Scientist: The target is NSFL1 cofactor p47 from Symbiodinium, possibly just one domain of it: MVRFLYAGFPALFLAEVARCTDSVAFARAVDATKPKTKIQIRFHDGTRKAQEFNEDHTVGDLRAFCAQCVGGQAMTIMGGFPPKPIADDQLTLKDAGLLNAAVTVKPA

The starting binder is a nanobody, numbered sequentially along its chain: DVQLQASGGGSVQAGGSLRLSCVASQNIDDFSVMGWYRQVPGSQRERVALINDRGPSYAGSVEGRFTISRDNAKNSIYLQMNNLKPEDSAVYYCRALYYGSYWGQGTQVTVSS

All structures and binding effects here are computed, not measured.

In the binder's CDR3, Tyr98 rests against target Pro85. Is the Y98S variant predicted to enhance binding?

Colleague: Yes, it enhances predicted binding and becomes the current lead. Ser98 forms a backbone-to-backbone hydrogen bond with target Ala87. Removing the bulky ring may let the two main chains approach each other.

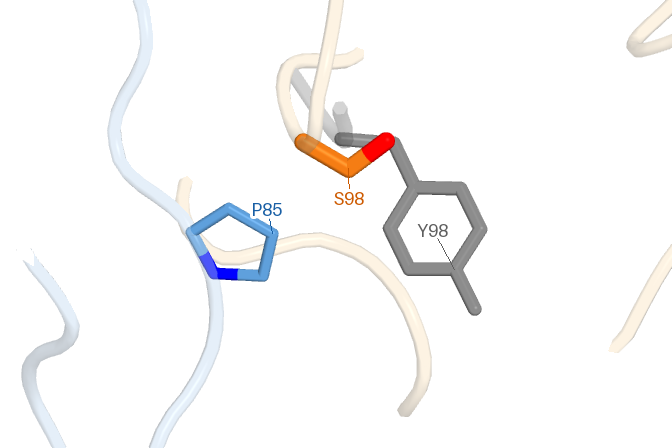
Y98S beside target Pro85, with the old side chain in gray, the new one in orange and target residues in blue. In every panel, a dashed line is a polar contact in that particular model; the description keeps to bonds found in a majority of the models.

Scientist: Asn52 in CDR2 hydrogen-bonds to the backbone of target Asp95, and Tyr99 in CDR3 lies against target Pro85. Do N52Y and Y99L together render the binder less effective in the predictions?

Colleague: Yes, far less effective, and no reliable bound arrangement emerges. Tyrosine may be too large for position 52, but this pair cannot show which mutation is responsible.

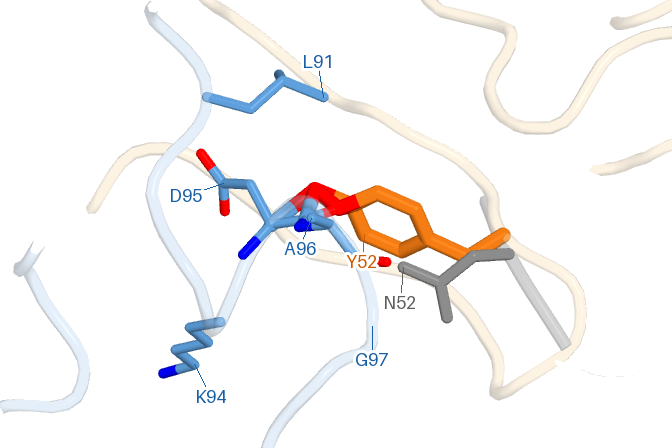
N52Y with target Leu91, Lys94, Asp95, Ala96 and Gly97.

Scientist: Asp29 in CDR1 uses its backbone to hydrogen-bond to target Lys84. Is D29Y likely to strengthen predicted binding?

Colleague: No, it is probably neutral. Tyr29 keeps that bond, which needs no particular side chain, and adds contact with target Pro82. Meanwhile, binder Asp53 loses its hydrogen bond to the backbone of target Phe81, so gain and loss may cancel.

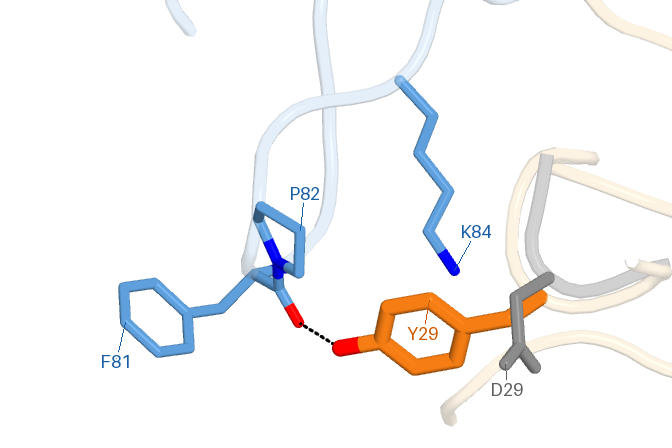
D29Y with target Phe81, Pro82 and Lys84.

Scientist: Its neighbor Asp30 only grazes target Lys84. Would D30Q strengthen the modelled grip?

Colleague: No, predicted binding stays roughly where it was. Gln30 is just as peripheral, which suggests the negative charge here contributes little.

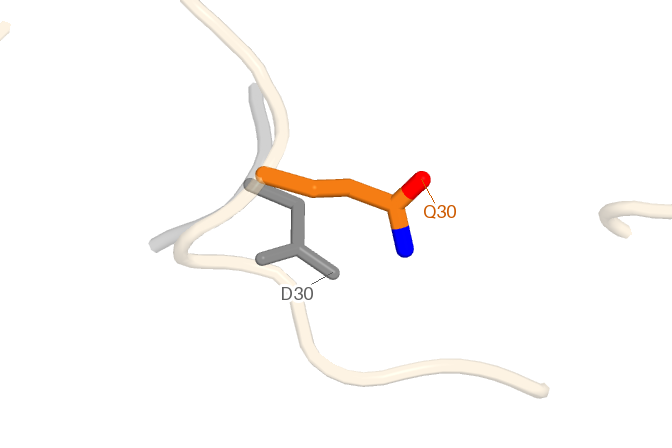
D30Q, with no target residue close enough to be drawn.

Scientist: In CDR2, Asp53 hydrogen-bonds to the backbone of target Phe81. Does the D53W variant enhance computed binding?

Colleague: Yes, it is predicted to, and it becomes the current lead, retaining Ser98. Trp53 lies against target Gly80 and Phe81 and hydrogen-bonds to the backbone of target Gly97. Glycine leaves the main chain exposed, so a broad ring that can also donate a hydrogen bond plausibly suits these loops.

Other contacts shift too. Binder Asn52, Arg95 and Tyr99 gain packing with target Ala96, Asp88 and Thr76, respectively. Binder Arg54 eases away from target Gly97, and binder Leu97 from target Ile86 and Ala87.

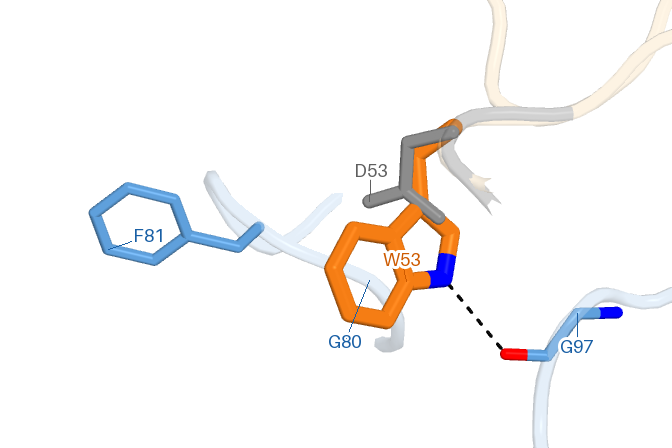
D53W with target Gly80, Phe81 and Gly97.

Scientist: Ser57, also in CDR2, hydrogen-bonds to target Asp95. Is S57T expected to make the binder less effective?

Colleague: No, it is predicted to be about equally effective. Threonine keeps the hydroxyl and the bond, and its extra methyl seems tolerated. Binder Tyr99 loses contact with target Thr76, at no evident cost.

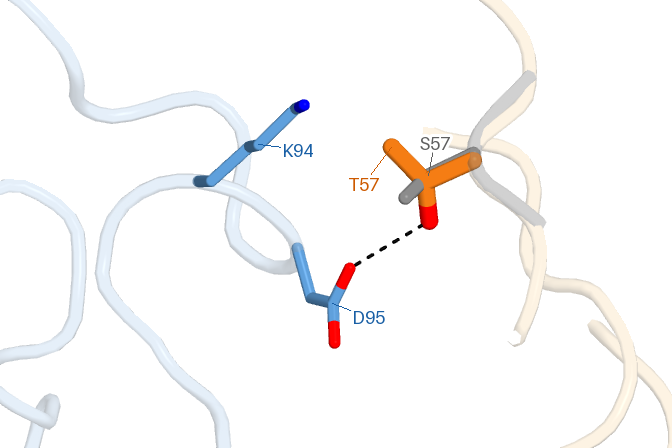
S57T with target Lys94 and Asp95.

Scientist: Arg54 in CDR2 hydrogen-bonds to the backbone of target Leu99, while binder Asp29 has its backbone bond to target Lys84. Is D29Y combined with R54K likely to strengthen predicted binding?

Colleague: No, the pair is probably neutral. Tyr29 and Lys54 preserve both bonds, and binder Leu97 regains contact with target Ile86 and Ala87. The main interactions are reproduced, which may be why little changes.

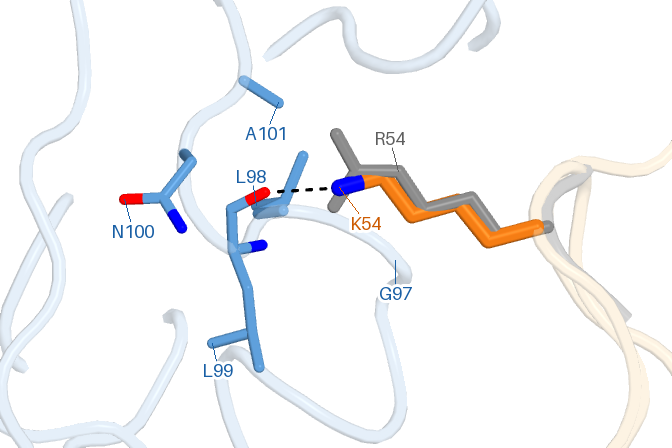
R54K with target Gly97, Leu98, Leu99, Asn100 and Ala101.

Scientist: Would R54K alone, at that same link to target Leu99, tighten the modelled grip?

Colleague: No, predicted binding stays about level. Lys54 still bonds to that backbone, so either long, positively charged donor appears adequate. Binder Leu97 again picks up target Ile86 and Ala87, while binder Tyr99 loses target Thr76. The current lead keeps arginine.

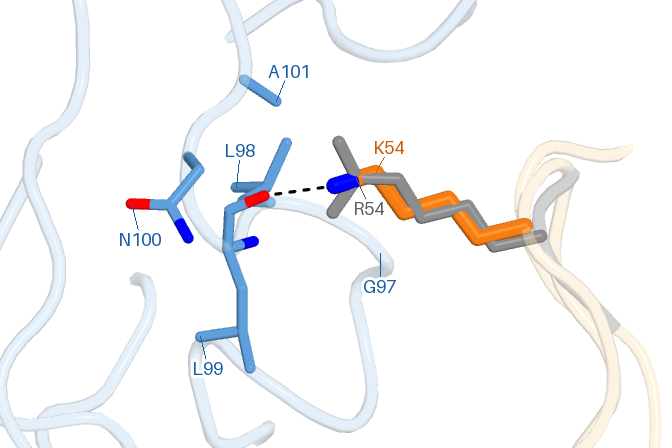
R54K beside the target loop from Gly97 to Ala101.

Scientist: The binder's Leu97, in CDR3, sits against target Asp88. Does the L97G variant enhance predicted binding?

Colleague: No, it reduces it. The glycine hardly reaches Asp88, and the interface rearranges. Binder Ser32 and Asn52 lose packing with target Lys84 and Ala96, and binder Ser57 loses its bond to target Asp95. New contacts, from binder Phe31, Val33 and Arg54 to target Lys84, Leu91 and Gly97 respectively, apparently do not compensate. Having no side chain here may leave a gap and loosen CDR3.

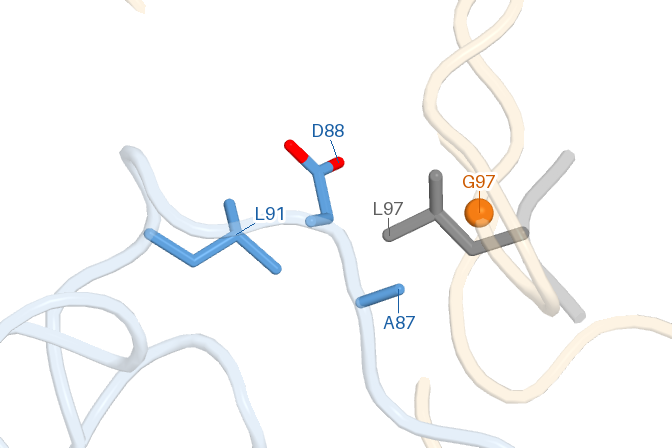
L97G with target Ala87, Asp88 and Leu91.

Scientist: Binder Trp53 covers target Gly80 and Phe81 and bonds to the backbone of target Gly97. Does W53S render the binder less effective in the predictions?

Colleague: Yes, less effective. Ser53 merely brushes target Gly97. Binder Arg54 and Leu97 recover the packing they had before tryptophan arrived, and binder Tyr99 loses target Thr76. Both serine and aspartate fare worse than tryptophan, suggesting that this spot rewards a side chain large enough to span the two target loops.

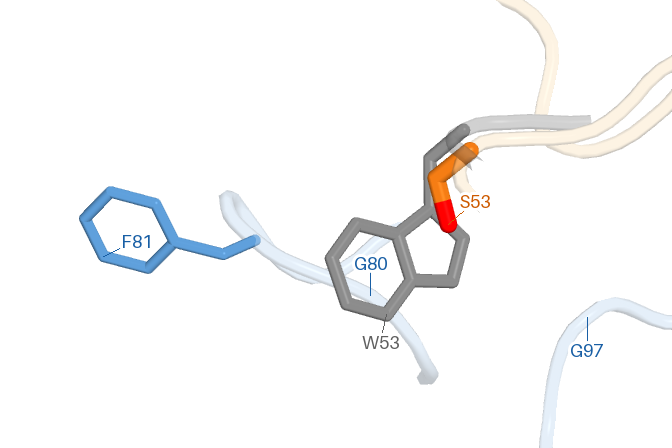
W53S with target Gly80, Phe81 and Gly97.

Scientist: Val33 in CDR1 makes only light contact with target Leu91, Asp95 and Ala96. Is V33K likely to strengthen predicted binding?

Colleague: No, it probably weakens it greatly, and the variant finds no dependable position on the target. Despite the nearby aspartate, a long, charged side chain may be hard to bury beside leucine and alanine. Light contact need not mean spare room.

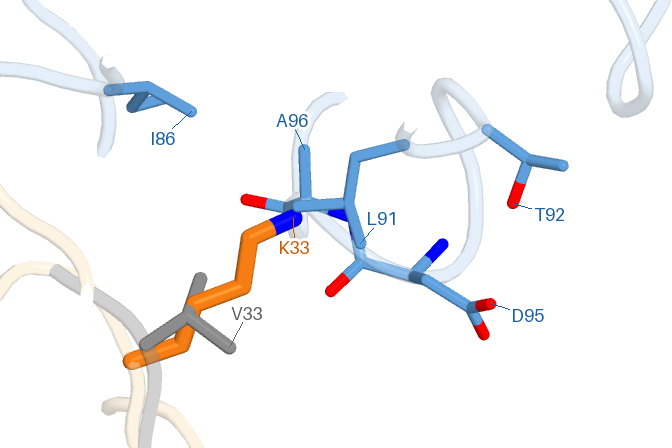
V33K laid onto the earlier design's pose, with target Ile86, Leu91, Thr92, Asp95 and Ala96.

Scientist: Binder Asn52 now lies against target Ala96 and Gly97 while bonding to the backbone of target Asp95. Would N52Y by itself strengthen the modelled grip?

Colleague: No, it sharply weakens the predicted grip, leaving no trustworthy pose. Asparagine's compact amide fits close to the target's main chain, where a ring probably cannot. This mutation could account for the earlier paired result, though Y99L alone remains untested.

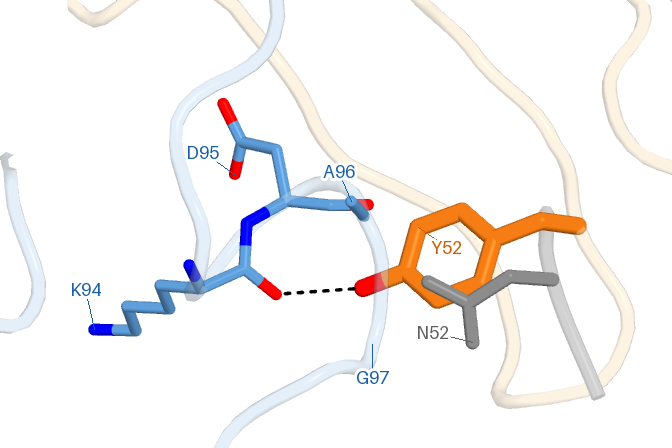
N52Y with target Lys94, Asp95, Ala96 and Gly97.

Scientist: With Asn52 making those same contacts to target Asp95, Ala96 and Gly97, does the N52W variant enhance computed binding?

Colleague: No, it greatly reduces computed binding, again with no convincing complex. Both large aromatics give the same result, consistent with crowding and loss of the amide's bond. The tryptophan favored at position 53 does not suit the position next door.

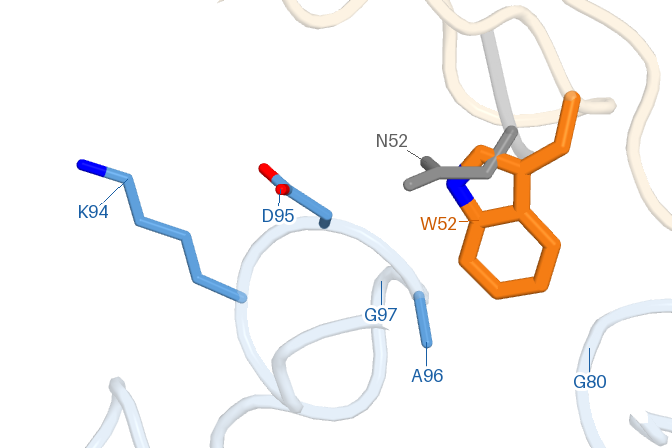
N52W with target Gly80, Lys94, Asp95, Ala96 and Gly97.

Scientist: Back at binder Leu97, which touches target Asp88, is L97S expected to make the binder less effective?

Colleague: No, it is predicted to be about equally effective. Ser97 hydrogen-bonds to the backbone of target Ala87 and Asp88. Binder Ser101 also touches Asp88 and bonds to its backbone, and binder Val33 settles against target Leu91, while binder Arg95 loses its packing with Asp88. Polar contacts may make up for leucine's lost bulk, something glycine has no side chain to offer.

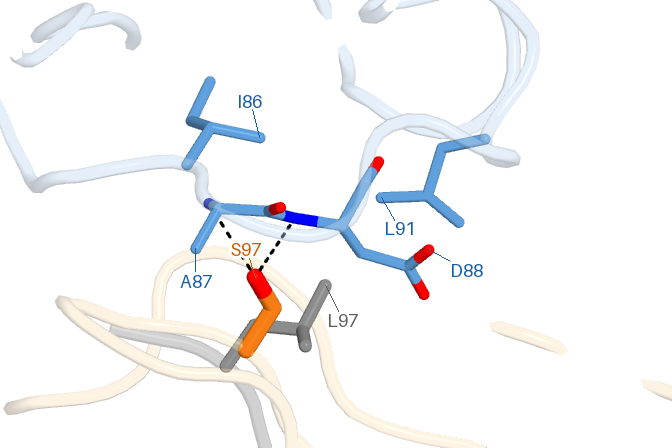
L97S with target Ile86, Ala87, Asp88 and Leu91.

Scientist: The current lead still has Ser57 bonded to target Asp95 and Leu97 against target Asp88. Is S57T with L97T likely to strengthen predicted binding?

Colleague: Yes, likely, and both mutations enter the current lead. Thr57 keeps the Asp95 bond, while Thr97 nestles along target Ile86, Ala87 and Asp88. Binder Val33 and Arg54 gain packing with target Leu91 and Gly97, and binder Arg95 loses its packing with Asp88.

A short, branched side chain may fit this loop more snugly than leucine while filling more space than serine. S57T alone is neutral, which hints at L97T, but without that mutation on its own the credit stays with the pair.

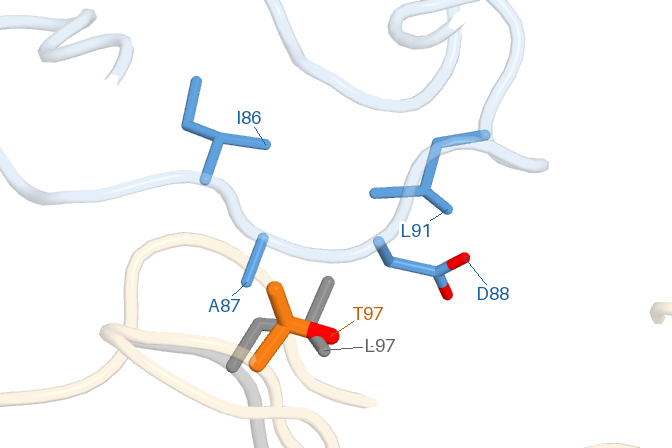
L97T with target Ile86, Ala87, Asp88 and Leu91.

Scientist: Leu50 in CDR2 leans on target Asp95. Would L50G strengthen the modelled grip?

Colleague: No, predicted binding stays roughly where it was, although Gly50 has no consistent contact with the target. Arg47, in the binder's framework, gains contact with target Leu91. Binder Thr97 trades packing with target Ile86 and Ala87 for hydrogen bonds to the backbone of Ala87 and Asp88. These adjustments may offset the loss, and the current lead keeps leucine.

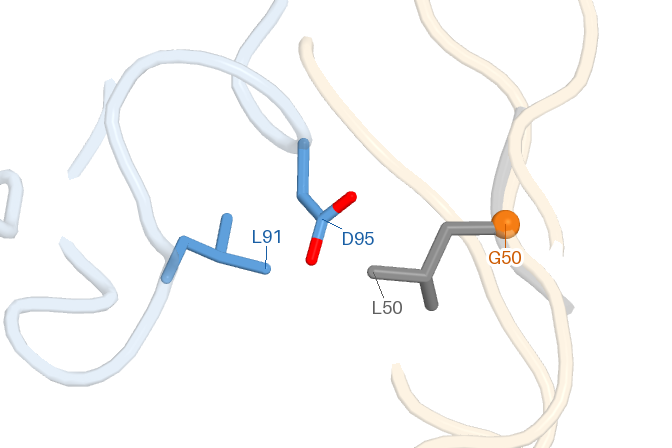
L50G with target Leu91 and Asp95.

Scientist: Binder Tyr99 touches target Thr76, on a strand, and Pro85, in a loop. Does the Y99W variant enhance predicted binding?

Colleague: No, predicted binding is essentially unaltered. Trp99 meets the same two residues, so the larger ring apparently finds nothing more to cover.

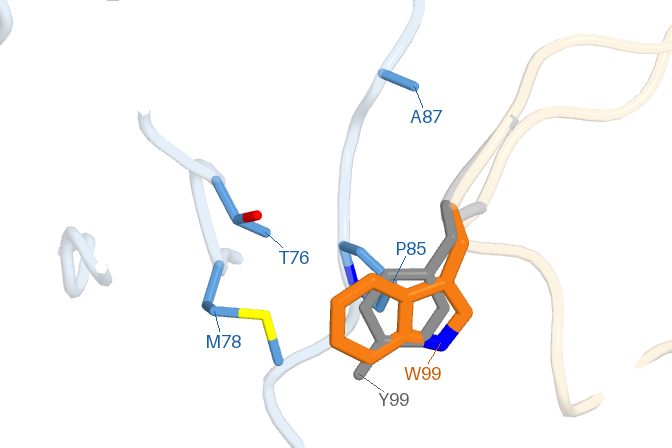
Y99W with target Thr76, Met78, Pro85 and Ala87.

Scientist: Which design comes out best overall?

Colleague: The one carrying D53W, S57T, L97T and Y98S. It is predicted to bind far better than the starting nanobody, with a confidently modelled interface.

Its sequence is: DVQLQASGGGSVQAGGSLRLSCVASQNIDDFSVMGWYRQVPGSQRERVALINWRGPTYAGSVEGRFTISRDNAKNSIYLQMNNLKPEDSAVYYCRATSYGSYWGQGTQVTVSS

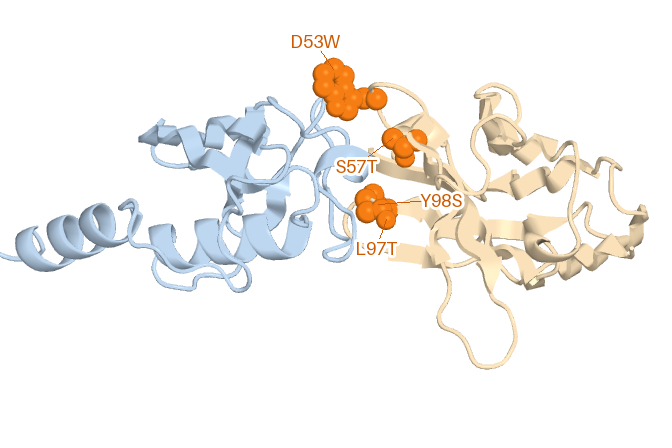
The whole final complex, with the target in pale blue, the binder in pale orange and side chains that differ from the start as orange spheres.

Scientist: So what does this target want from a binder?

Colleague: The predictions favor a close fit to its exposed backbone. Along the target loop from Lys84 to Asp88, that means a small serine at binder position 98, whose main chain meets target Ala87, and a compact threonine at 97, favored together with Thr57. Tyrosine or tryptophan at 99 covers target Pro85, while binder Asp29 and Ser32 add hydrogen bonds to this loop.

In CDR2, they favor asparagine at 52 against target Asp95 to Gly97, and tryptophan at 53 reaching target Gly80, Phe81 and Gly97. Arginine or lysine at 54 can bond to the backbone of target Leu99, and a hydroxyl at 57 to target Asp95. Binder Arg47 and Arg95 form salt bridges with target Asp95 and Asp88, though no variant tests their importance. Val33 supplies a small nonpolar contact with target Leu91.

Binder positions 29, 30 and 50 tolerate the mutations tried. The predictions argue against large aromatics at 52, lysine at 33, glycine at 97, and a small polar residue in place of Trp53.